Minibinder variants against a TrmB domain protein

The target is a transcription regulator TrmB N-terminal domain-containing protein from unclassified Candidatus Bathyarchaeota.

Target sequence: MSEIEVRVKLGEMETSFTGKLDDVMEAVFEWLSKVYPAYEAISKIVYEPNLDRLMRECSDLLTITEGGIILRKTGLTAEEAITLSLVGAYIGFRIGKLEKECMTPAELSRTTGKALKTIYNTLASMVKQGRVVRESGEYKLTKLHIAKFVFDLLPRLKE

Starting binder sequence: SIWLMHERVVLGGRLLEFFVRSEDERLLRQAKRMITDIFEEQARETGLPLTINVTIRKWNPPGN

Computed backbone of the complex, before any changes:
């Protein structure tokens, strides 16, 4: 289990967090909101991933059509395929080609080629980990995990 | 607050420093990129006078 220690300092105020990267980053956001009132006002603005970078880096990994996301990469685990599909949905929504950034389990099964049961089980695990959010039977990545995709999964897929 | 007057507004306002340690070098690079991307992008987009500094160190815990 990989852990990270982050010590964060703002002037005289200082704290540290240890744990998994995602948990630590959430704690940093919460702490900063409490100790820096100007940041609290800004923290209502959800972090937005760099769309230009996503589009450039994903151009050989997926295609966005009016009918949905087509993956151009094979040999993915269910978790990887779901992640890439949801990144594609996010991009398609942000550029106005898709009506929503969420996908149903049926859409994910068709997009990924994974069995529906596998999709349900994998999504349940990803929700438990805080990687995806379930809204009205549909799923999307959190903004933090789109960012993590850029720095972790994306480089591995382009090797 | 006095705009353009001095870089001091930016430098003396809000320096947000991160000191990151892990045994996992890949995780260190990942964290530095994520922190930089998130906070610098937010500060730039909103005009918040934050300066971000991230230091990473590979750490071997005591006990070898």
């Amino acid at each position: 289990m990989s852990e990270i220690e982050v010590r964060v300092k703002l002037g005289e105020m200082e704290t540290s967090f240890t744990g998994k990267l995602d948990d630590v980053m959430e704690a940093v956001f919460e702490w900063l909101s409490k100790v820096y009132p100007a940041y609290e006002a800004i923290s209502k603005i959800v972090y937005e991933p760099n769309l230009d970078r996503l589009m450039r880096e994903c151009s050989d990994l997926l295609t966005i059509t009016e009918g949905g996301i087509i993956l151009r990469k094979t040999g993915l685990t269910a978790e990887e395929a779901i992640t890439l599909s949801l990144v594609g949905a996010y991009i398609g929504f942000r550029i106005g080609k898709l009506e929503k950034e969420c996908m149903t389990p049926a859409e994910l099964s068709r997009t990924t080629g994974k069995a529906l049961k596998t999709i349900y089980n994998t999504l349940a695990s990803m929700v438990k980990q805080g990687r995806v959010v379930r809204e009205s039977g549909e799923y999307k990545l959190t903004k933090l995990h789109i960012a993590k995709f850029v720095f972790d999964l994306l480089p591995r897929l382009k090797e | 607050s006095i705009w353009l007057m001095h870089e001091r507004v930016v430098l003396g306002g809000r320096l947000l420093e991160f000191f990151v340690r892990s045994e996992d070098e890949r995780l260190l690079r990942q964290a530095k990129r994520m922190i930089t991307d998130i906070f610098e992008e937010q500060a730039r987009e909103t005009g918040l006078p934050l300066t971000i500094n991230v230091t990473i160190r590979k750490w071997n815990p005591p006990g070898n």

All structures and outcomes described here are computed predictions, plausible but untested by experiment.

1. Q: What do the binder substitutions F18N, V20W and R21H do to the starting design? A: They are predicted to destabilize the complex greatly. Originally, binder Phe18 and Val20 cover target Ile4, Val6, Val8 and Val28, while Arg21 forms a salt bridge with target Glu5. The variant cannot be placed reliably, perhaps because hydrophobic cover, fit and charge pairing all suffer.

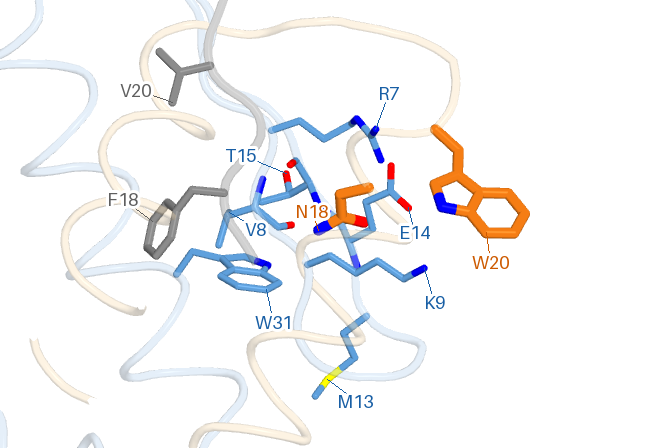
V20W and F18N on the earlier pose near target Arg7, Val8 and Trp31, with old side chains gray, new ones orange and target residues blue. In every panel, a dashed line is a polar contact in that particular model; the discussion ignores those that don't recur across predictions.

2. Q: How does the starting design respond to R14L, E17N and S22L? A: It is predicted to bind far worse. Binder Arg14 had rested against target Leu10 and Tyr36, and Ser22 had hydrogen-bonded to the backbone of target Glu3. A leucine side chain cannot make that bond, though without a dependable pose the cause is uncertain.

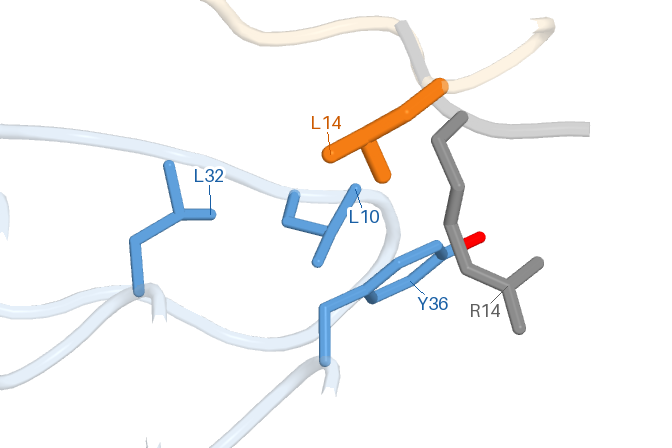
R14L with target Leu10, Leu32 and Tyr36.

3. Q: What about L15W, F19N and L48W? A: These are predicted to be harmful, so the starting design stays. Binder Asn19 keeps the backbone hydrogen bond to target Arg7 but loses the packing that phenylalanine supplied. Binder Trp48 meets target Tyr36 and Ile42 but gives up Ala38 and Tyr39. Either loss of packing could contribute.

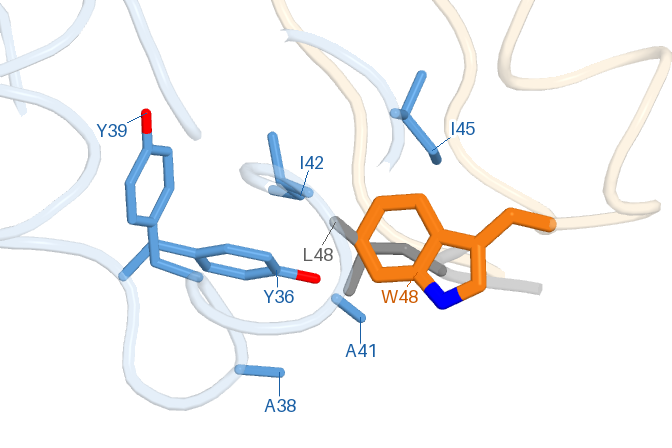
L48W with target Tyr36, Ala38, Tyr39 and Ile42.

4. Q: What follows from R14F, R21K and T46W? A: The variant is predicted to bind better and becomes the best design so far. Binder Lys21 preserves the salt bridge to target Glu5, while position 14 loses target Leu10 and position 46 loses target Ile42. The binder shifts, bringing its Phe18 against target Leu32. That hydrophobic contact may help, but no substitution can be credited alone.

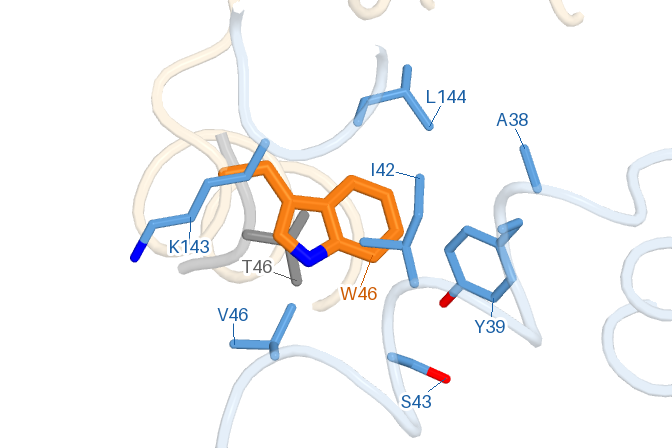
T46W near target Ala38, Tyr39 and Ile42, with the old binder overlaid on the new pose.

5. Q: How do F19Q and S22M affect this new design? A: They are predicted to be severely damaging, leaving no reliable binding arrangement. Binder Phe19 had lain against target Arg7, and Ser22 had bonded to the backbone of target Glu3. Losing the aromatic ring, the small hydroxyl side chain or both may be responsible.

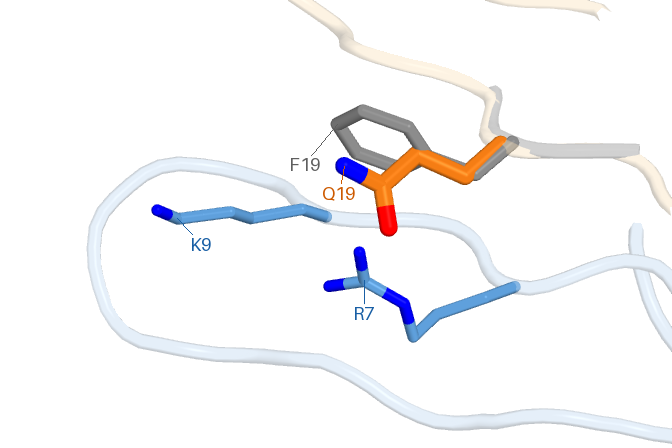
F19Q on the earlier pose, beside target Arg7 and Lys9.

6. Q: What if F19Q is paired with E17W? A: This variant is predicted to bind far worse, and its position is unresolved. Binder Glu17 and Phe19 had paired backbone to backbone with target Lys9 and Arg7. Their acidic and aromatic side chains plausibly suit these basic neighbours.

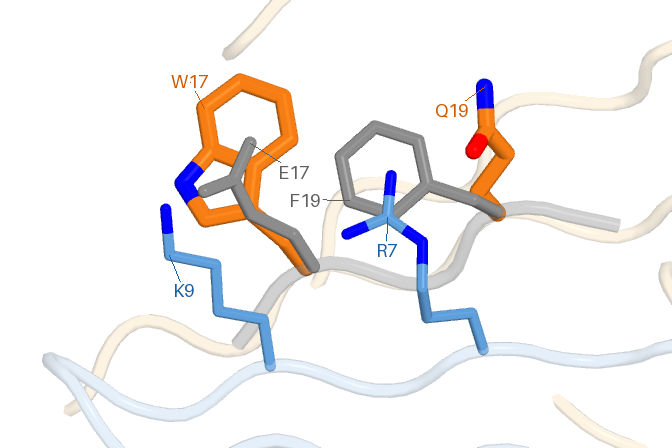
F19Q and E17W on the earlier pose, beside target Arg7 and Lys9.

7. Q: What is the effect of L16I, A31L and L48N? A: They are predicted to destabilize the complex strongly. Binder Leu31 reaches target Leu21 and Met25, but in the shifted pose binder positions 16 and 18 no longer pack against target Leu32, and Lys21 loses its salt bridge. The added bulk at position 31 may displace the binder.

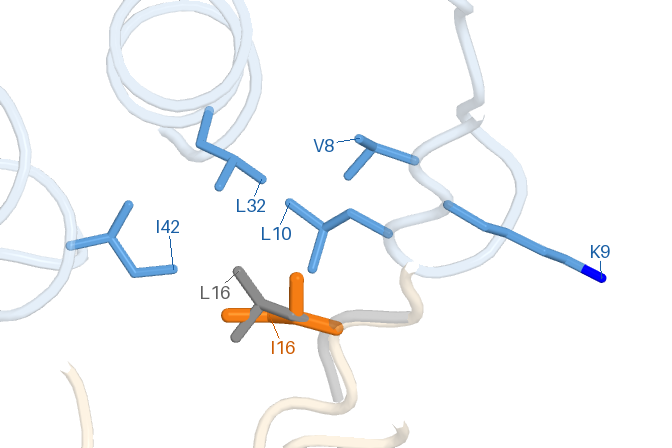
L16I near target Val8, Leu10 and Leu32, with the old binder overlaid on the new pose.

8. Q: How do L16T and K21R fare? A: They are predicted to be advantageous, and both are carried forward. Binder Arg21 keeps lysine's interactions with target Glu5, Thr16 only grazes target Leu32, and a shift brings binder Phe14 onto target Ile42. Arginine may pair better with the glutamate, but the contacts do not establish which substitution helps.

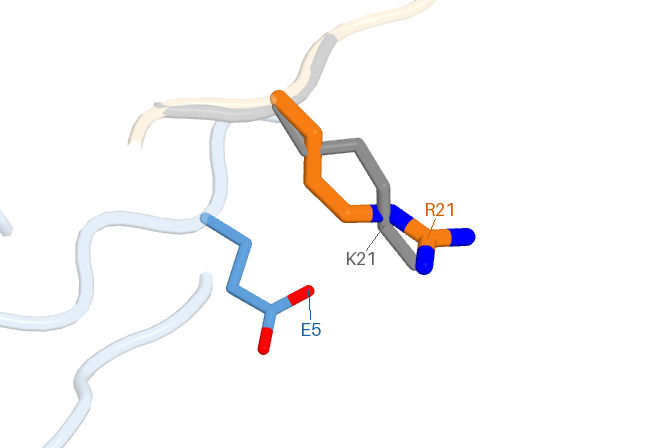
K21R beside target Glu5, with the old binder overlaid on the new pose.

9. Q: What happens with E17D, F18D and G47L? A: The combination is predicted to be very harmful, and no trustworthy pose emerges. Binder Phe18 had nestled among target Val8, Val28 and Leu32. Placing a charged aspartate in that hydrophobic patch is a likely cause, although the other substitutions may contribute.

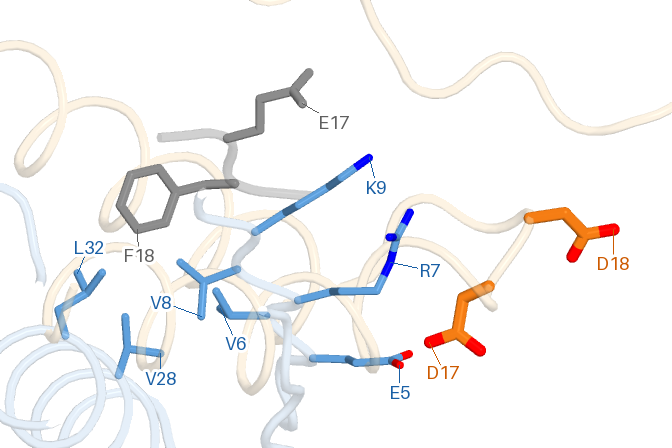
F18D and E17D on the earlier pose, near target Val8, Lys9, Val28 and Leu32.

10. Q: What do E17Q and F19Q do together? A: The variant is predicted to bind much worse, with no settled placement. Binder position 17 loses its charge near target Lys9, and position 19 its ring beside target Arg7. F19Q has now fared badly with different partners, which implicates it without isolating it.

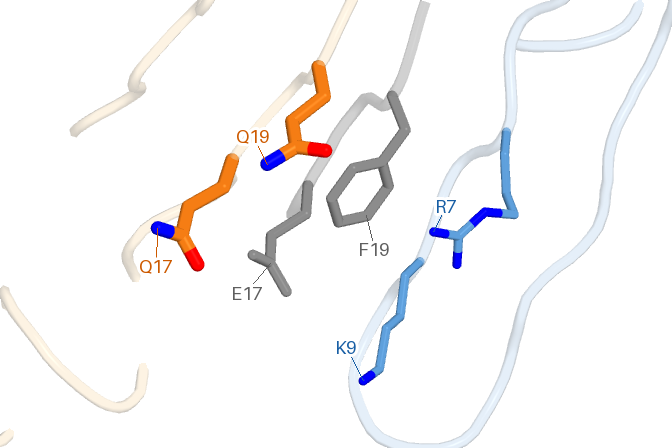
F19Q and E17Q on the earlier pose, beside target Arg7 and Lys9.

11. Q: How does a variant with F19L and R21I compare with the best design so far? A: It is predicted to bind far worse. Both binder positions keep their backbone hydrogen bonds, but Ile21 cannot form a salt bridge with target Glu5. The altered pose also puts binder Arg57 near target Arg7, suggesting that charge repulsion adds to the cost.

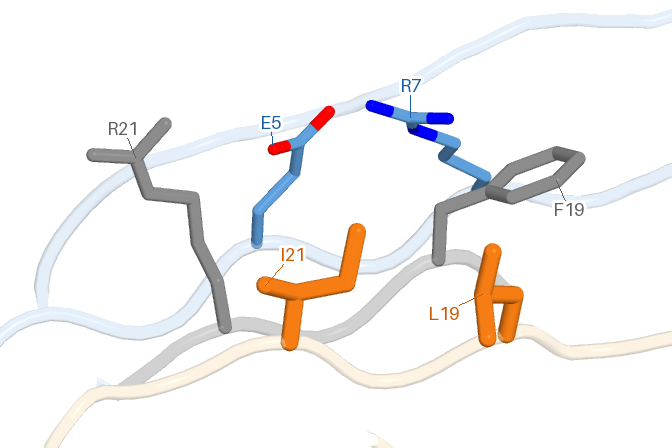
R21I and F19L beside target Glu5 and Arg7, with the old binder overlaid on the new pose.

12. Q: What comes of the loop substitutions E23R and L48I? A: They are predicted to be highly damaging. Binder Glu23 had only brushed target Glu3, while Leu48 had touched target Leu144. Neither replacement makes a lasting contact, and binder Phe14 leaves target Ile42 as the pose moves. These modest changes do not readily explain so large an effect.

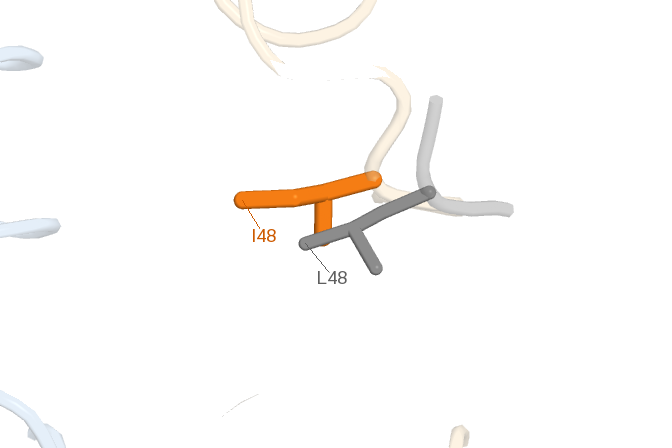
L48I with the old binder overlaid on the new pose and no target residue close enough to draw.

13. Q: How about F39L, E45K and L48P? A: They are predicted to be tolerated, with about the same outcome, and are not kept. None of the new residues holds a steady contact. The repositioned binder gains a hydrogen bond from its Arg8 to the backbone of target Gly96, plus packing on target Tyr36 and Glu40. These may offset losses that include the salt bridge to target Glu5.

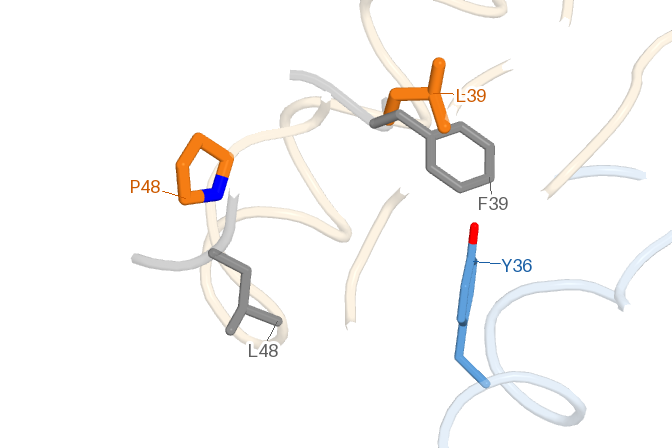
L48P and F39L near target Tyr36, with the old binder overlaid on the new pose.

14. Q: What results from F14R, L28V and I38A? A: They are predicted to stabilize the complex, giving a new best design so far. Binder position 14 trades target Ile42 for Leu10, Tyr36 and Pro37, where arginine's long side chain may fit well. In the binder's helix, the smaller Val28 still skims target Ile4 and Ala38 still meets target Phe29. Their separate contributions are unknown.

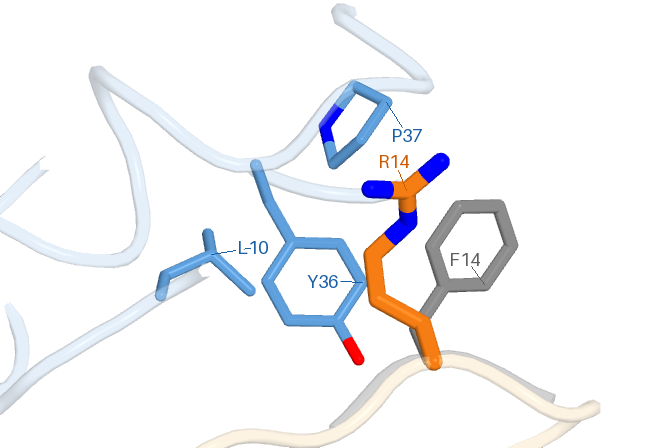
F14R near target Leu10, Tyr36 and Pro37, with the old binder overlaid on the new pose.

15. Q: What do F18Y and W46E change? A: The variant is predicted to bind worse. Binder Tyr18 retains target Val8 but loses Val28 and Leu32, perhaps because its hydroxyl suits the hydrophobic patch poorly. Binder position 46 is peripheral before and after, and new helix contacts with target Tyr39 and Ile42 apparently do not compensate.

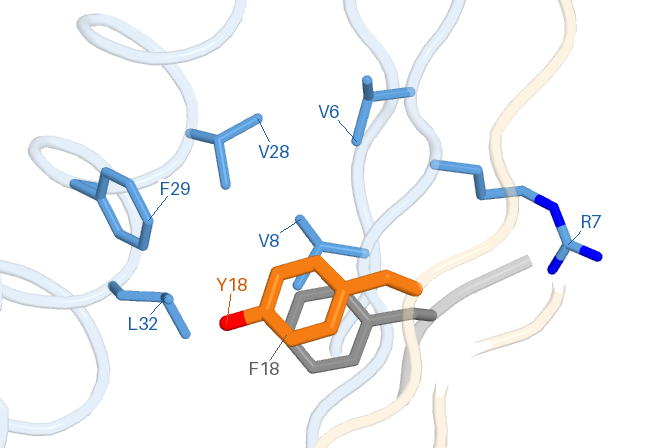
F18Y with target Val8, Val28 and Leu32.

16. Q: What is the outcome of F19E and R21H? A: They are predicted to destabilize the complex. Binder Glu19 gains a salt bridge with target Arg7, whereas His21 keeps only the backbone hydrogen bond to target Glu5. The new charge pair seems insufficient to make up for replacing both phenylalanine and arginine.

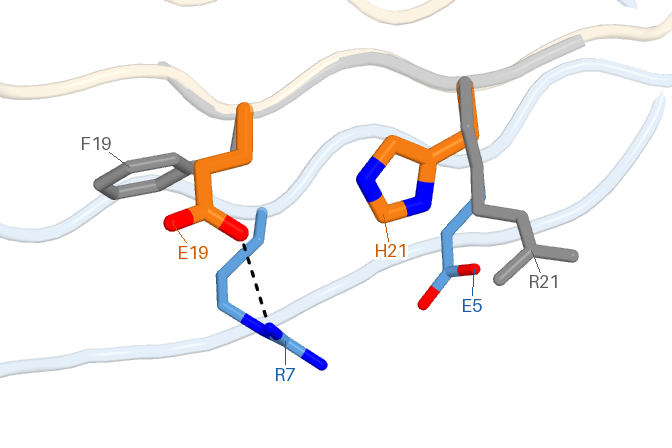
F19E and R21H beside target Glu5 and Arg7, with the old binder overlaid on the new pose.

The best design overall is variant 14, which is predicted to bind far better than the start. Positions 14 and 21 have returned to arginine, leaving L16T, L28V, I38A and T46W as the net substitutions.

Final binder sequence: SIWLMHERVVLGGRLTEFFVRSEDERLVRQAKRMITDAFEEQAREWGLPLTINVTIRKWNPPGN

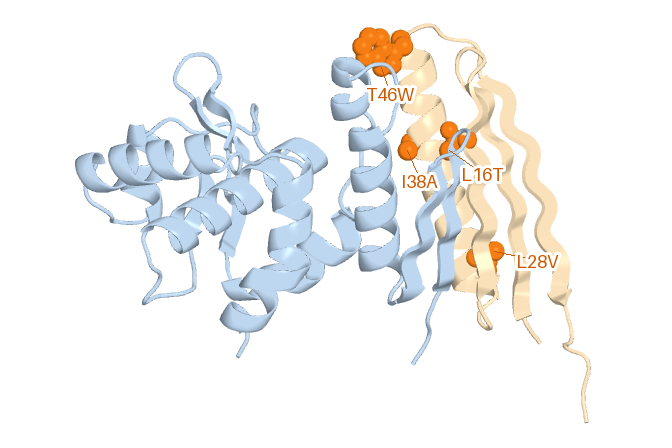
The final complex, with the target pale blue, the binder pale orange and side chains that differ from the start as orange spheres.

The predictions favor a binder strand whose positions 17, 19 and 21 pair through the backbone with target Lys9, Arg7 and Glu5, carrying glutamate, phenylalanine and a positively charged side chain, respectively. On the strand's other face, they favor hydrophobic Phe18 against target Val8, Val28 and Leu32, and compact Val20 against target Ile4 and Val6. Binder Arg14 lies against target Leu10, Tyr36 and Pro37 at one end, while binder Ser22 and Asp24 supply hydrogen bonds at the other. Nonpolar binder helix residues at positions 27, 34, 35, 38 and 39 cover target Leu21, Met25, Phe29 and Leu32, with alanine sufficient at 38.

Because the substitutions come in groups, rules for single positions remain inferences. Within that limit, the predictions argue against polar groups at binder position 18, replacing Phe19 (especially with glutamine), removing the positive charge at 21, and adding bulk at 20, 22 or 31.